Side-chain replacements in a minibinder against a Brevundimonas DUF2267 protein

The target is a DUF2267 domain-containing protein from Brevundimonas: MIARDSMLQDLTFDDLTVLSAGDSGLSQDQARVALTGALGLLDRHAARETVVALFDAVPGAEAAARSEGAARSKRGLFGGLIAGAGGLSGKAVAEAMGLLDQLEDVGVSKADLKRLLPAARDRVRALTGRDVLGEAVRSVPGVGPLLGDA

The starting design is a 65-residue minibinder: SEESEEDEEIEELREEIEAIDRFLRYLERFIKEAGGNEENRRIYLKVYNYLKEMKKKLEEKLASL

Computed backbone of the complex, before any changes:
């Protein structure tokens, strides 16, 4: 707390990526892909208050969430799955599974996410005093366990 | 050509079926692990049942090619 206040240190999305990659044993590129995809999913489905708080707390997170890398999968399966899953909760779960599938392509397993997401949450909480990333994840029914957050 | 287009369609169907199988395995695990979290369990079952129906339709289409 004291050191943070005296240094005027912000936790940018780039900082979060680097730190959480180190915490989880992933490369910086892997962590960026995973966190970017997760932010996109949260921007689309999480409770609006939690998303606003998260983007306010982490400079650069909003831009990442709306980048091409954050877009949901456009494979035929996910287009049909989203249309047929029913309800907002089913759509969010379907998109989370699509993200898991995409992350496997870049070498990020579900086990890696179980380390990455808690590490990112800890970093955001430590610097901001509030678990805004965790709040956003928990606001989407069914999504936390798929992203490795308990 | 018609043969080339059919081969591409077959490959796409196989890839979609494989993805569904991965997702079904994930959901089976999460349904078991949901325990007393009734909301999560209900959501996972809805998506699970949808995927089973989708897989069936894709397998029927693949068999017709």
């Amino acid at each position: 707390m004291i050191a943070r206040d005296s240094m005027l240190q912000d936790l940018t999305f780039d900082d979060l990526t680097v730190l959480s990659a180190g915490d989880s044993g992933l490369s910086q590129d892997q962590a960026r892909v995973a966190l970017t995809g997760a932010l996109g999913l949260l921007d689309r489905h999480a409770a609006r208050e939690t998303v606003v708080a998260l983007f306010d707390a982490v400079p650069g997170a909003e831009a990442a969430a709306r980048s091409e890398g954050a877009a949901r999968s456009k494979r035929g399966l996910f287009g049909g799955l989203i249309a047929g899953a029913g309800g907002l909760s089913g759509k969010a779960v379907a998109e989370a599974m699509g993200l898991l599938d995409q992350l496997e392509d870049v070498g990020v397993s579900k086990a890696d996410l179980k380390r990455l997401l808690p590490a990112a949450r800890d970093r955001v909480r430590a610097l901001t005093g509030r678990d805004v990333l965790g709040e956003a994840v928990r606001s989407v029914p069914g999504v936390g366990p798929l992203l490795g957050d308990a | 050509s018609e043969e080339s287009e059919e081969d591409e369609e077959i490959e796409e169907l196989r890839e979609e079926i494989e993805a569904i199988d991965r997702f079904l395995r994930y959901l089976e695990r999460f349904i078991k692990e949901a325990g007393g979290n009734e909301e999560n369990r209900r959501i996972y079952l809805k998506v699970y049942n949808y995927l089973k129906e989708m897989k069936k339709k894709l397998e029927e289409k693949l068999a017709s090619l």

The target site is largely helical and hydrophobic, built from L77, F78, L81, V93 and M97 and a patch comprising P141, G142, P145 and L146. Its charged residues are R75, D101, E104 and K110. The binder meets it with helix 1, including positions 16 to 30, and helix 2, including positions 39 to 54.

All structures, and all gains, losses and neutral effects, are computational estimates rather than measurements. Each step modifies the working design, the best so far, and is compared with it. Replacements are always in the binder.

Step 1 makes E16->K/L27->E in helix 1, where E16 hydrogen-bonds to the backbone of target L77 and L27 rests against target M97. The pair produces far looser predicted binding, with no reliable placement of the binder, and is dropped. A carboxylate beside M97 or a lysine near target R75 could each be unfavorable.

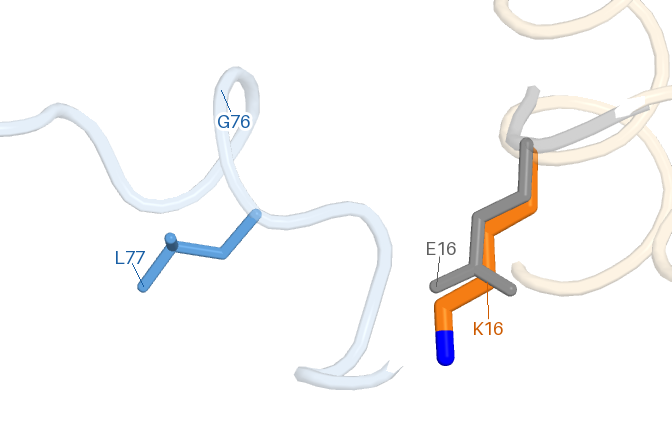
E16->K is shown near target G76 and L77, with the old side chain gray, the new one orange and target residues blue. Dashes in these pictures mark polar contacts in a single prediction; the discussion ignores those that don't recur across predictions.

Step 2 introduces F23->N/Y44->N/M54->W. F23 contacts target L77, F78, M97 and D101; Y44 contacts target V93 and L146 and hydrogen-bonds to the G142 backbone; M54 meets target L77 and L81. The change greatly decreases computed affinity, and no dependable complex emerges. Trading two aromatic rings for small polar groups probably removes important packing, though the bulky tryptophan may contribute.

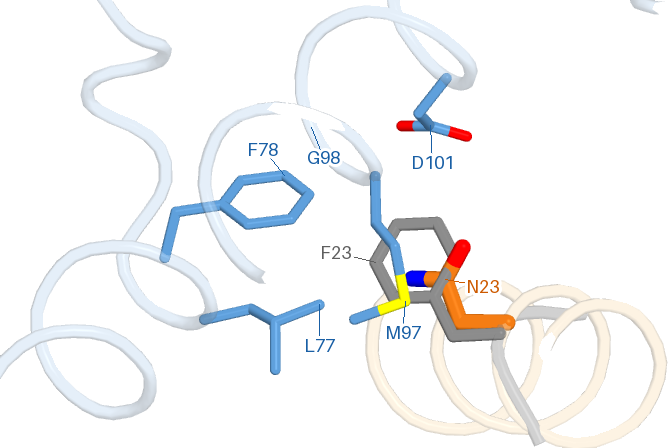
F23->N is overlaid on the earlier pose, among target L77, F78, M97 and D101.

Step 3 combines R22->K/Y26->D/N40->F. R22 forms a salt bridge with target D101, Y26 grazes target L100 and E104, and N40 hydrogen-bonds to the target G142 backbone. The combination is expected to improve binding and becomes the working design. K22 now pairs with target E104, despite lying near the like-charged K110, and D26 pairs with that target lysine. F40 covers target P141, G142 and P145, while binder E16 loses its hydrogen bond. Proline rings and glycine offer a plausible seat for an aromatic ring, but the gain cannot be assigned to one replacement.

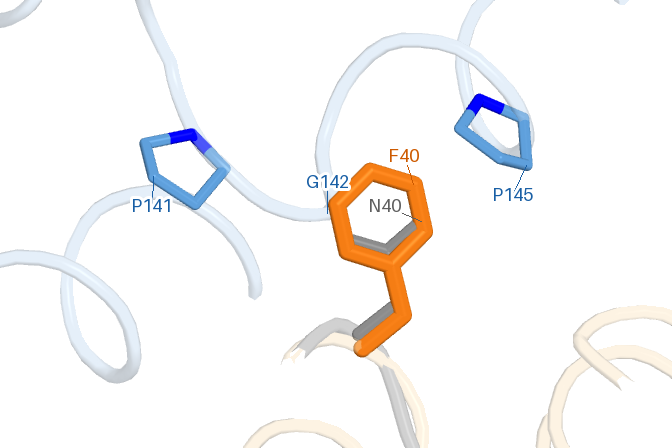
N40->F is shown with target P141, G142 and P145.

Step 4 applies I20->V/D26->Y/R29->D. I20 touches target L77, while D26 pairs with target K110 and R29 sits near that same positive charge. Modelled binding is about equivalent, so the working design stands. V20 still reaches L77, Y26 contacts target L100 and hydrogen-bonds to E104, and D29 only brushes K110. The salt bridge at position 26 appears dispensable, perhaps because the tyrosine contacts compensate.

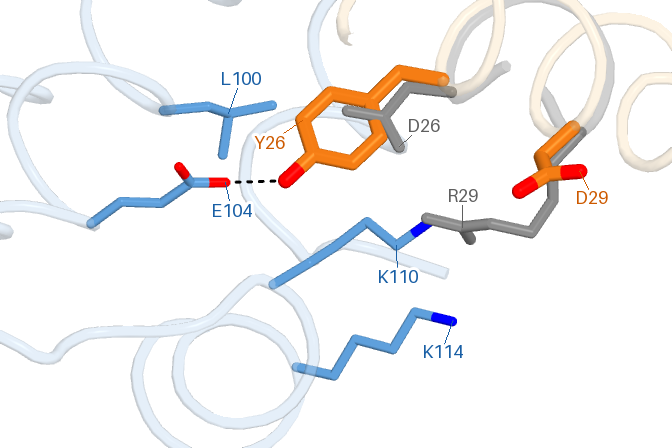
D26->Y and R29->D are shown with target L100, E104, K110 and K114.

Step 5 makes D26->L/I43->Q, altering the partner of target K110 and an isoleucine lodged against target S89, V93 and P141. Predicted affinity falls sharply, leaving no trustworthy bound structure, and the pair is discarded. Since step 4 tolerates the loss of D26, the likelier cause is a polar amide at the mostly nonpolar contact of position 43.

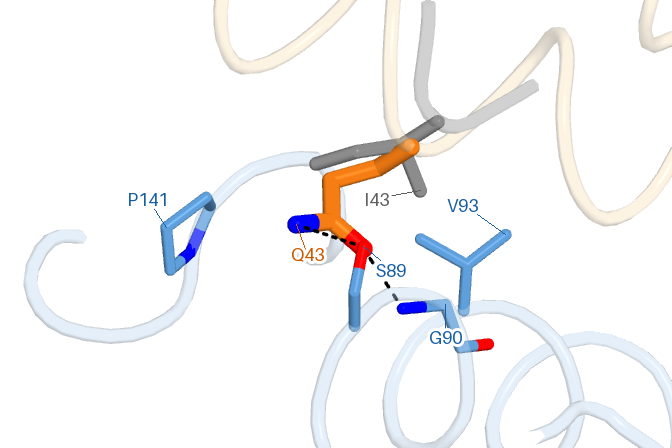
I43->Q is shown with target S89, G90, V93 and P141.

Step 6 tests E16->D/V47->I. E16 now only skims target L77, and V47 sits against target L81, G90 and V93. The pair is expected to leave binding about as it is and is not kept. D16 forms a salt bridge with target R75 and I47 additionally reaches target M97, but binder F23 loses contact with L77. These differences may be minor or may offset each other.

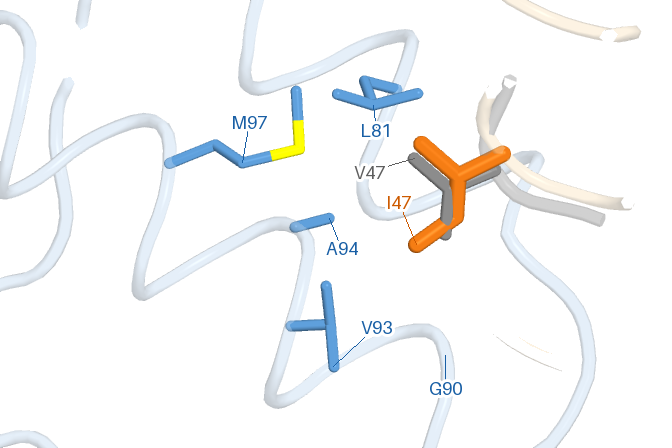
V47->I is shown with target L81, G90, V93 and M97.

Step 7 exchanges aromatic residues through F23->Y/Y44->F. F23 lies among target L77, F78, M97 and D101, and Y44 both packs in the V93, G142 and L146 region and bonds to the target backbone. The exchange produces much looser computed binding, without a credible docking arrangement, and is rejected. Only hydroxyl groups differ: the one added at 23 may be hard to bury, and the one removed at 44 probably supplies the bond to G142.

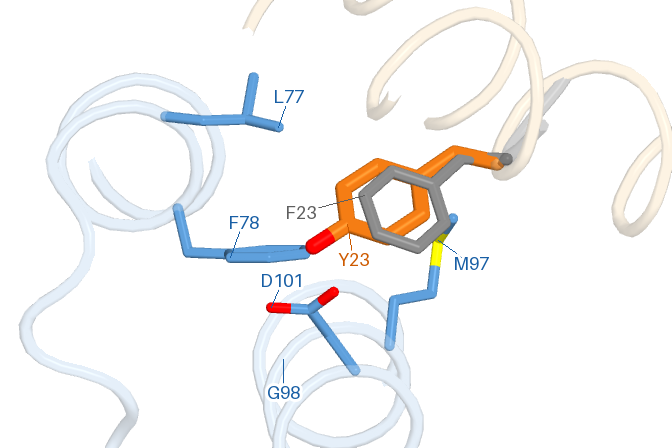
F23->Y is overlaid on the earlier pose, among target L77, F78, M97 and D101.

Step 8 introduces E15->L/K22->L. E15 has no persistent target contact, whereas K22 pairs with target E104 near K110. The change greatly decreases modelled affinity and is dropped, with the binder's position left uncertain. Losing the salt bridge is at most a partial explanation, and two leucines at probably exposed positions may also favor other arrangements.

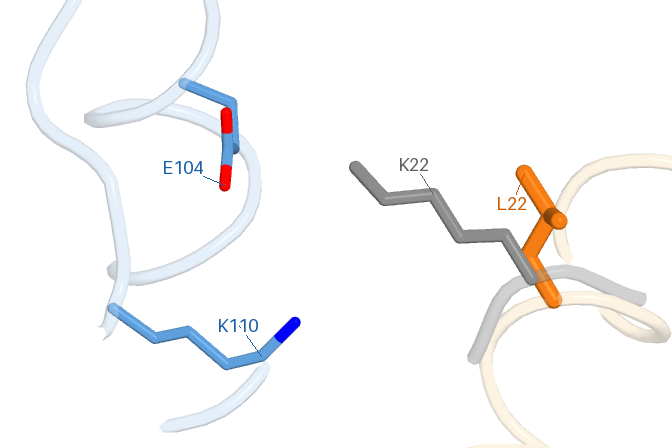
K22->L is shown with target E104 and K110.

Step 9 applies R29->G/F40->I, replacing the arginine near target K110 and the ring over target P141, G142 and P145. Binding is expected to stay about the same, and neither replacement is retained. G29 makes no lasting contact, and I40 keeps only G142. Relief of charge repulsion may balance the reduced packing, or the ring may not be essential.

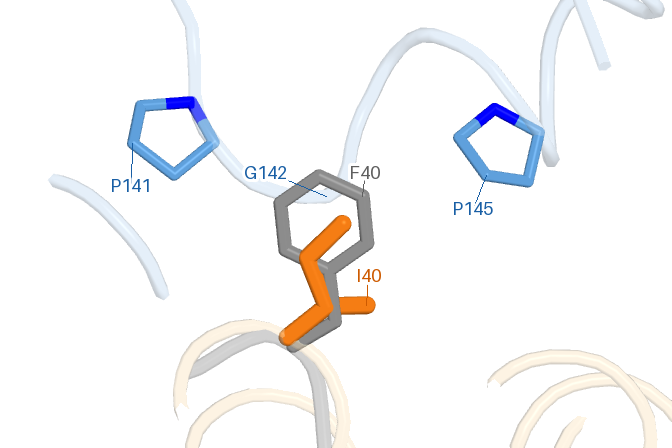
F40->I is shown with target P141, G142 and P145.

Step 10 combines K22->Y/R29->H/F40->L. K22 pairs with target E104, R29 neighbors target K110, and F40 covers the target's proline patch. The set produces looser predicted binding and is set aside. Y22 hydrogen-bonds to K110, H29 has no steady partner, L40 contacts only target G142, and binder E39 leaves target P141. Thinner packing together with the lost salt bridge could explain the decline, although step 9 cautions against blaming the missing ring alone.

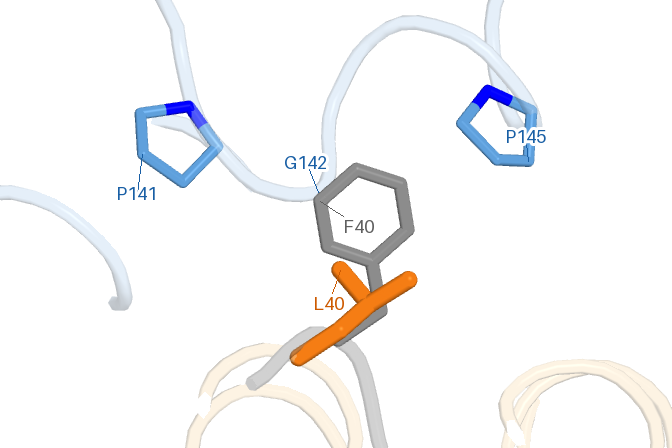
F40->L is shown with target P141, G142 and P145.

Step 11 makes I20->M/L27->W, at residues touching target L77 and M97, respectively. Computed affinity decreases greatly, and the working design is unchanged. M20 keeps L77, and W27 reaches target V93 as well as M97, but binder K22 loses its salt bridge and F23 its L77 contact. The large indole may push helix 1 out of its preferred fit.

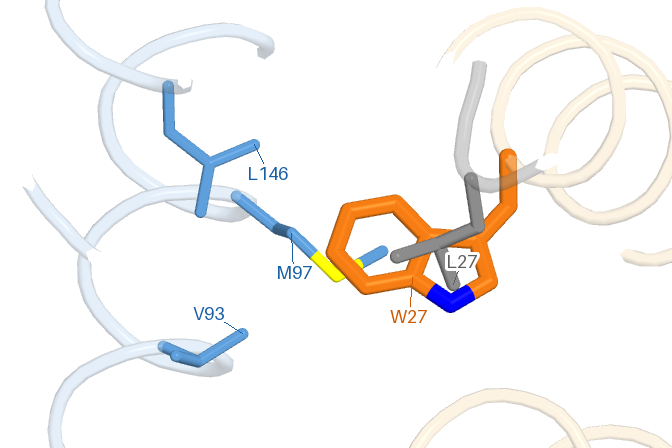
L27->W is shown with target V93, M97 and L146.

Step 12 tests F23->V/F30->T/I43->K. F23 occupies the surface around target F78 and M97, F30 meets target P145 and L146, and I43 meets target S89, V93 and P141. The set is expected to weaken binding severely, yields no reliable complex and is discarded. It probably strips packing from both helices while placing a charge against a largely nonpolar surface.

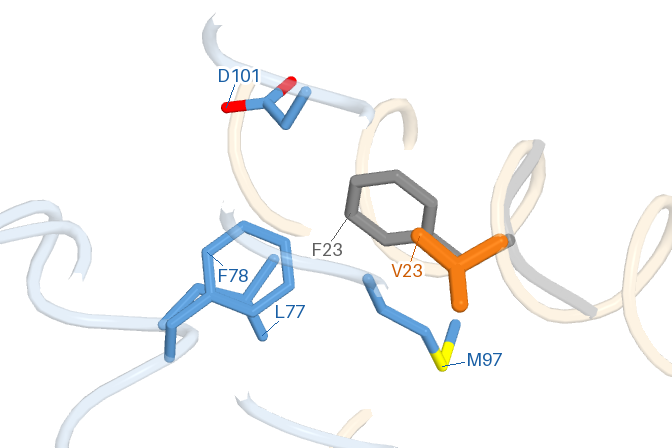
F23->V is overlaid on the earlier pose, among target L77, F78, M97 and D101.

Step 13 introduces A19->L/F30->L. A19 scarcely reaches target R75 and L77, while F30 lies against target P145 and L146. The pair produces tighter modelled binding and is carried forward. L19 contacts target L77, F78 and D101, and L30 preserves the phenylalanine's partners. Binder F23 trades target L77 for L100, and K22 loses both its salt bridge and its proximity to target K110. Filling spare room at position 19 is a plausible source of the gain, though it is not tested alone.

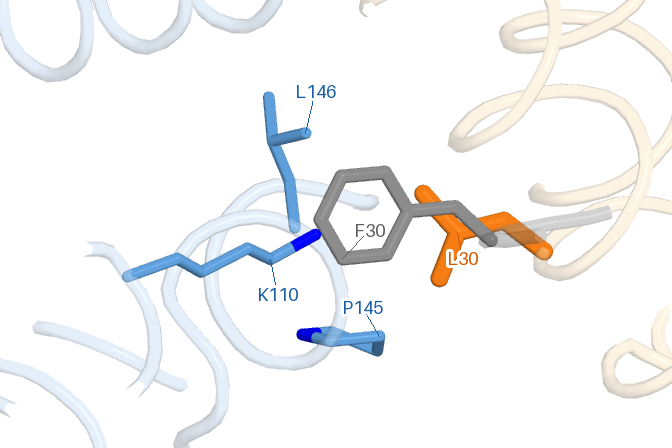
F30->L is shown with target K110, P145 and L146.

Step 14 applies F23->M/Y44->K. F23 now contacts target F78, M97 and L100, and Y44 touches target G142 and hydrogen-bonds to its backbone. The change sharply decreases predicted affinity, gives no convincing bound geometry and is rejected. Flexible side chains seem unable to stand in for this pair of rings, even though methionine is hydrophobic and lysine can donate hydrogen bonds.

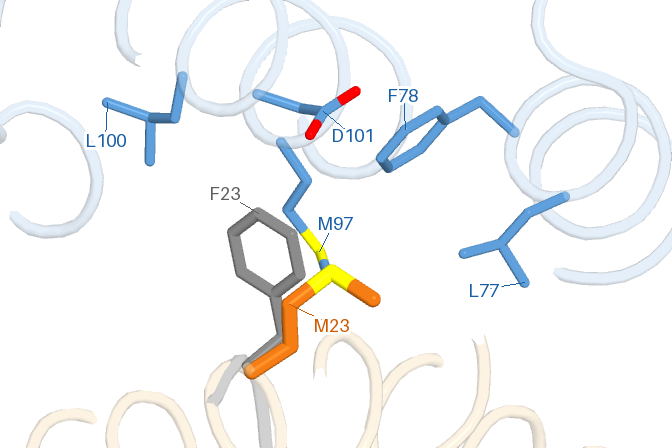
F23->M is overlaid on the earlier pose, among target F78, M97 and L100.

Step 15 makes L30->I/Y50->W. L30 meets target P145 and L146, and Y50 rests on target L81 and G84. The pair is expected to weaken binding and is not kept. W50 adds target I82 and A85 and a hydrogen bond to the G84 backbone, while I30 loses P145. Other contacts shift both ways: binder K22 regains its salt bridge, for example, but L19 loses target F78 and E39 loses target P141. The larger ring or the branching of isoleucine may disturb the overall fit.

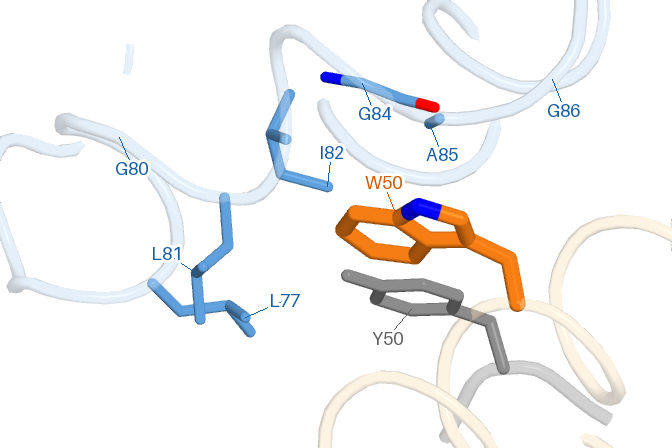
Y50->W is shown with target L81, I82, G84 and A85.

Step 16 combines E16->D/Y50->A. E16 makes only glancing contact with target R75 and L77, and Y50 lies against target L81 and G84. The pair produces tighter computed binding and enters the working design. D16 forms a salt bridge with R75 and contacts L77, while A50 hardly reaches the target. Binder L27, V47 and M54 gain contacts with target M97, G90 and G80, respectively. The same salt bridge brings no net gain in step 6, so alanine may help by letting the helices settle closer, but the differing backgrounds leave this uncertain.

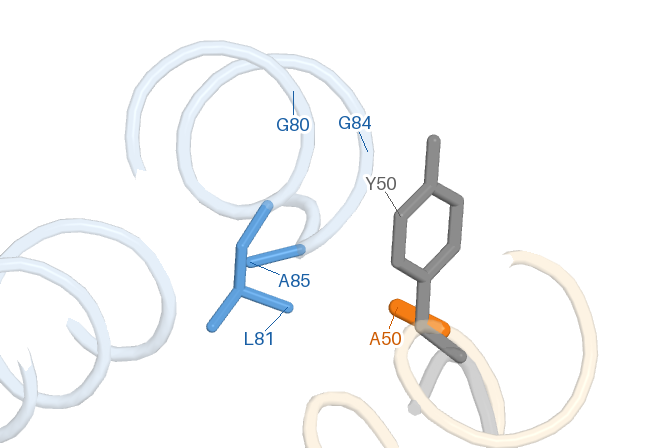
Y50->A is shown with target G80, L81, G84 and A85.

Step 17 tests F40->L/Y44->E. F40 covers target P141, G142 and P145, and Y44 hydrogen-bonds to the G142 backbone. The change decreases predicted affinity and is dropped. Both new side chains make only marginal contact, and binder I43 loses target V93, which suggests that this end of helix 2 is less well anchored.

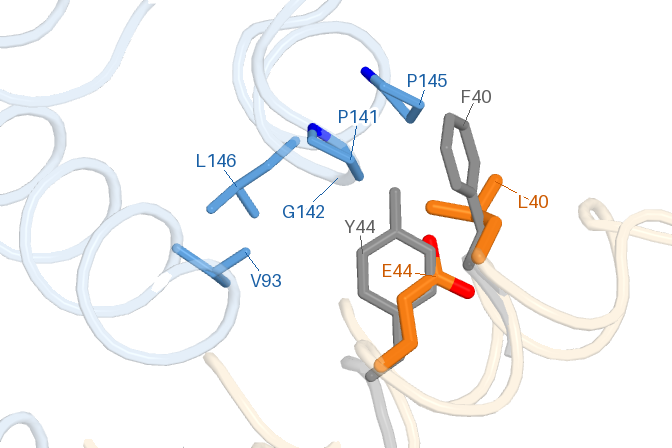
F40->L/Y44->E is shown with target V93, P141, G142, P145 and L146.

The best design overall comes from step 16 and is predicted to bind far better than the start, with a confidently modelled interface. It carries E16->D/A19->L/R22->K/Y26->D/F30->L/N40->F/Y50->A: SEESEEDEEIEELREDIELIDKFLRDLERLIKEAGGNEEFRRIYLKVYNALKEMKKKLEEKLASL

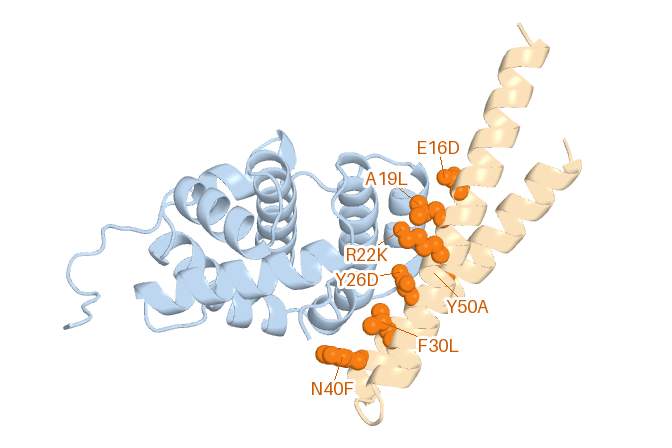
The final complex has the target in pale blue, the binder in pale orange and side chains that differ from the start as orange spheres.

For this target, the predictions favor a closely fitted hydrophobic face across both binder helices. On helix 1, that means phenylalanine at 23 against target F78 and M97, supported by medium aliphatic residues: L19 and I20 at target L77, L27 at M97, and L30 at P145 and L146. On helix 2, they favor F40 over the target prolines, although isoleucine is tolerated in one combination, together with I43 against target V93 and Y44 bonded to the G142 backbone. Nonpolar V47, L51 and M54 cover target L81, and a small residue suffices at 50. Among the charged positions, binder D16 and K22 complement target R75 and E104, though individual salt bridges do not reliably track the outcomes.

The predictions disfavor combinations that replace F23 or Y44, put polar or charged residues at 27 or 43, place leucines at both 15 and 22, or add tryptophan at 27 or 50. Because every step changes several residues, these preferences are inferences, but together they suggest that preserving the fit of both helices matters more than extending any one side chain's reach.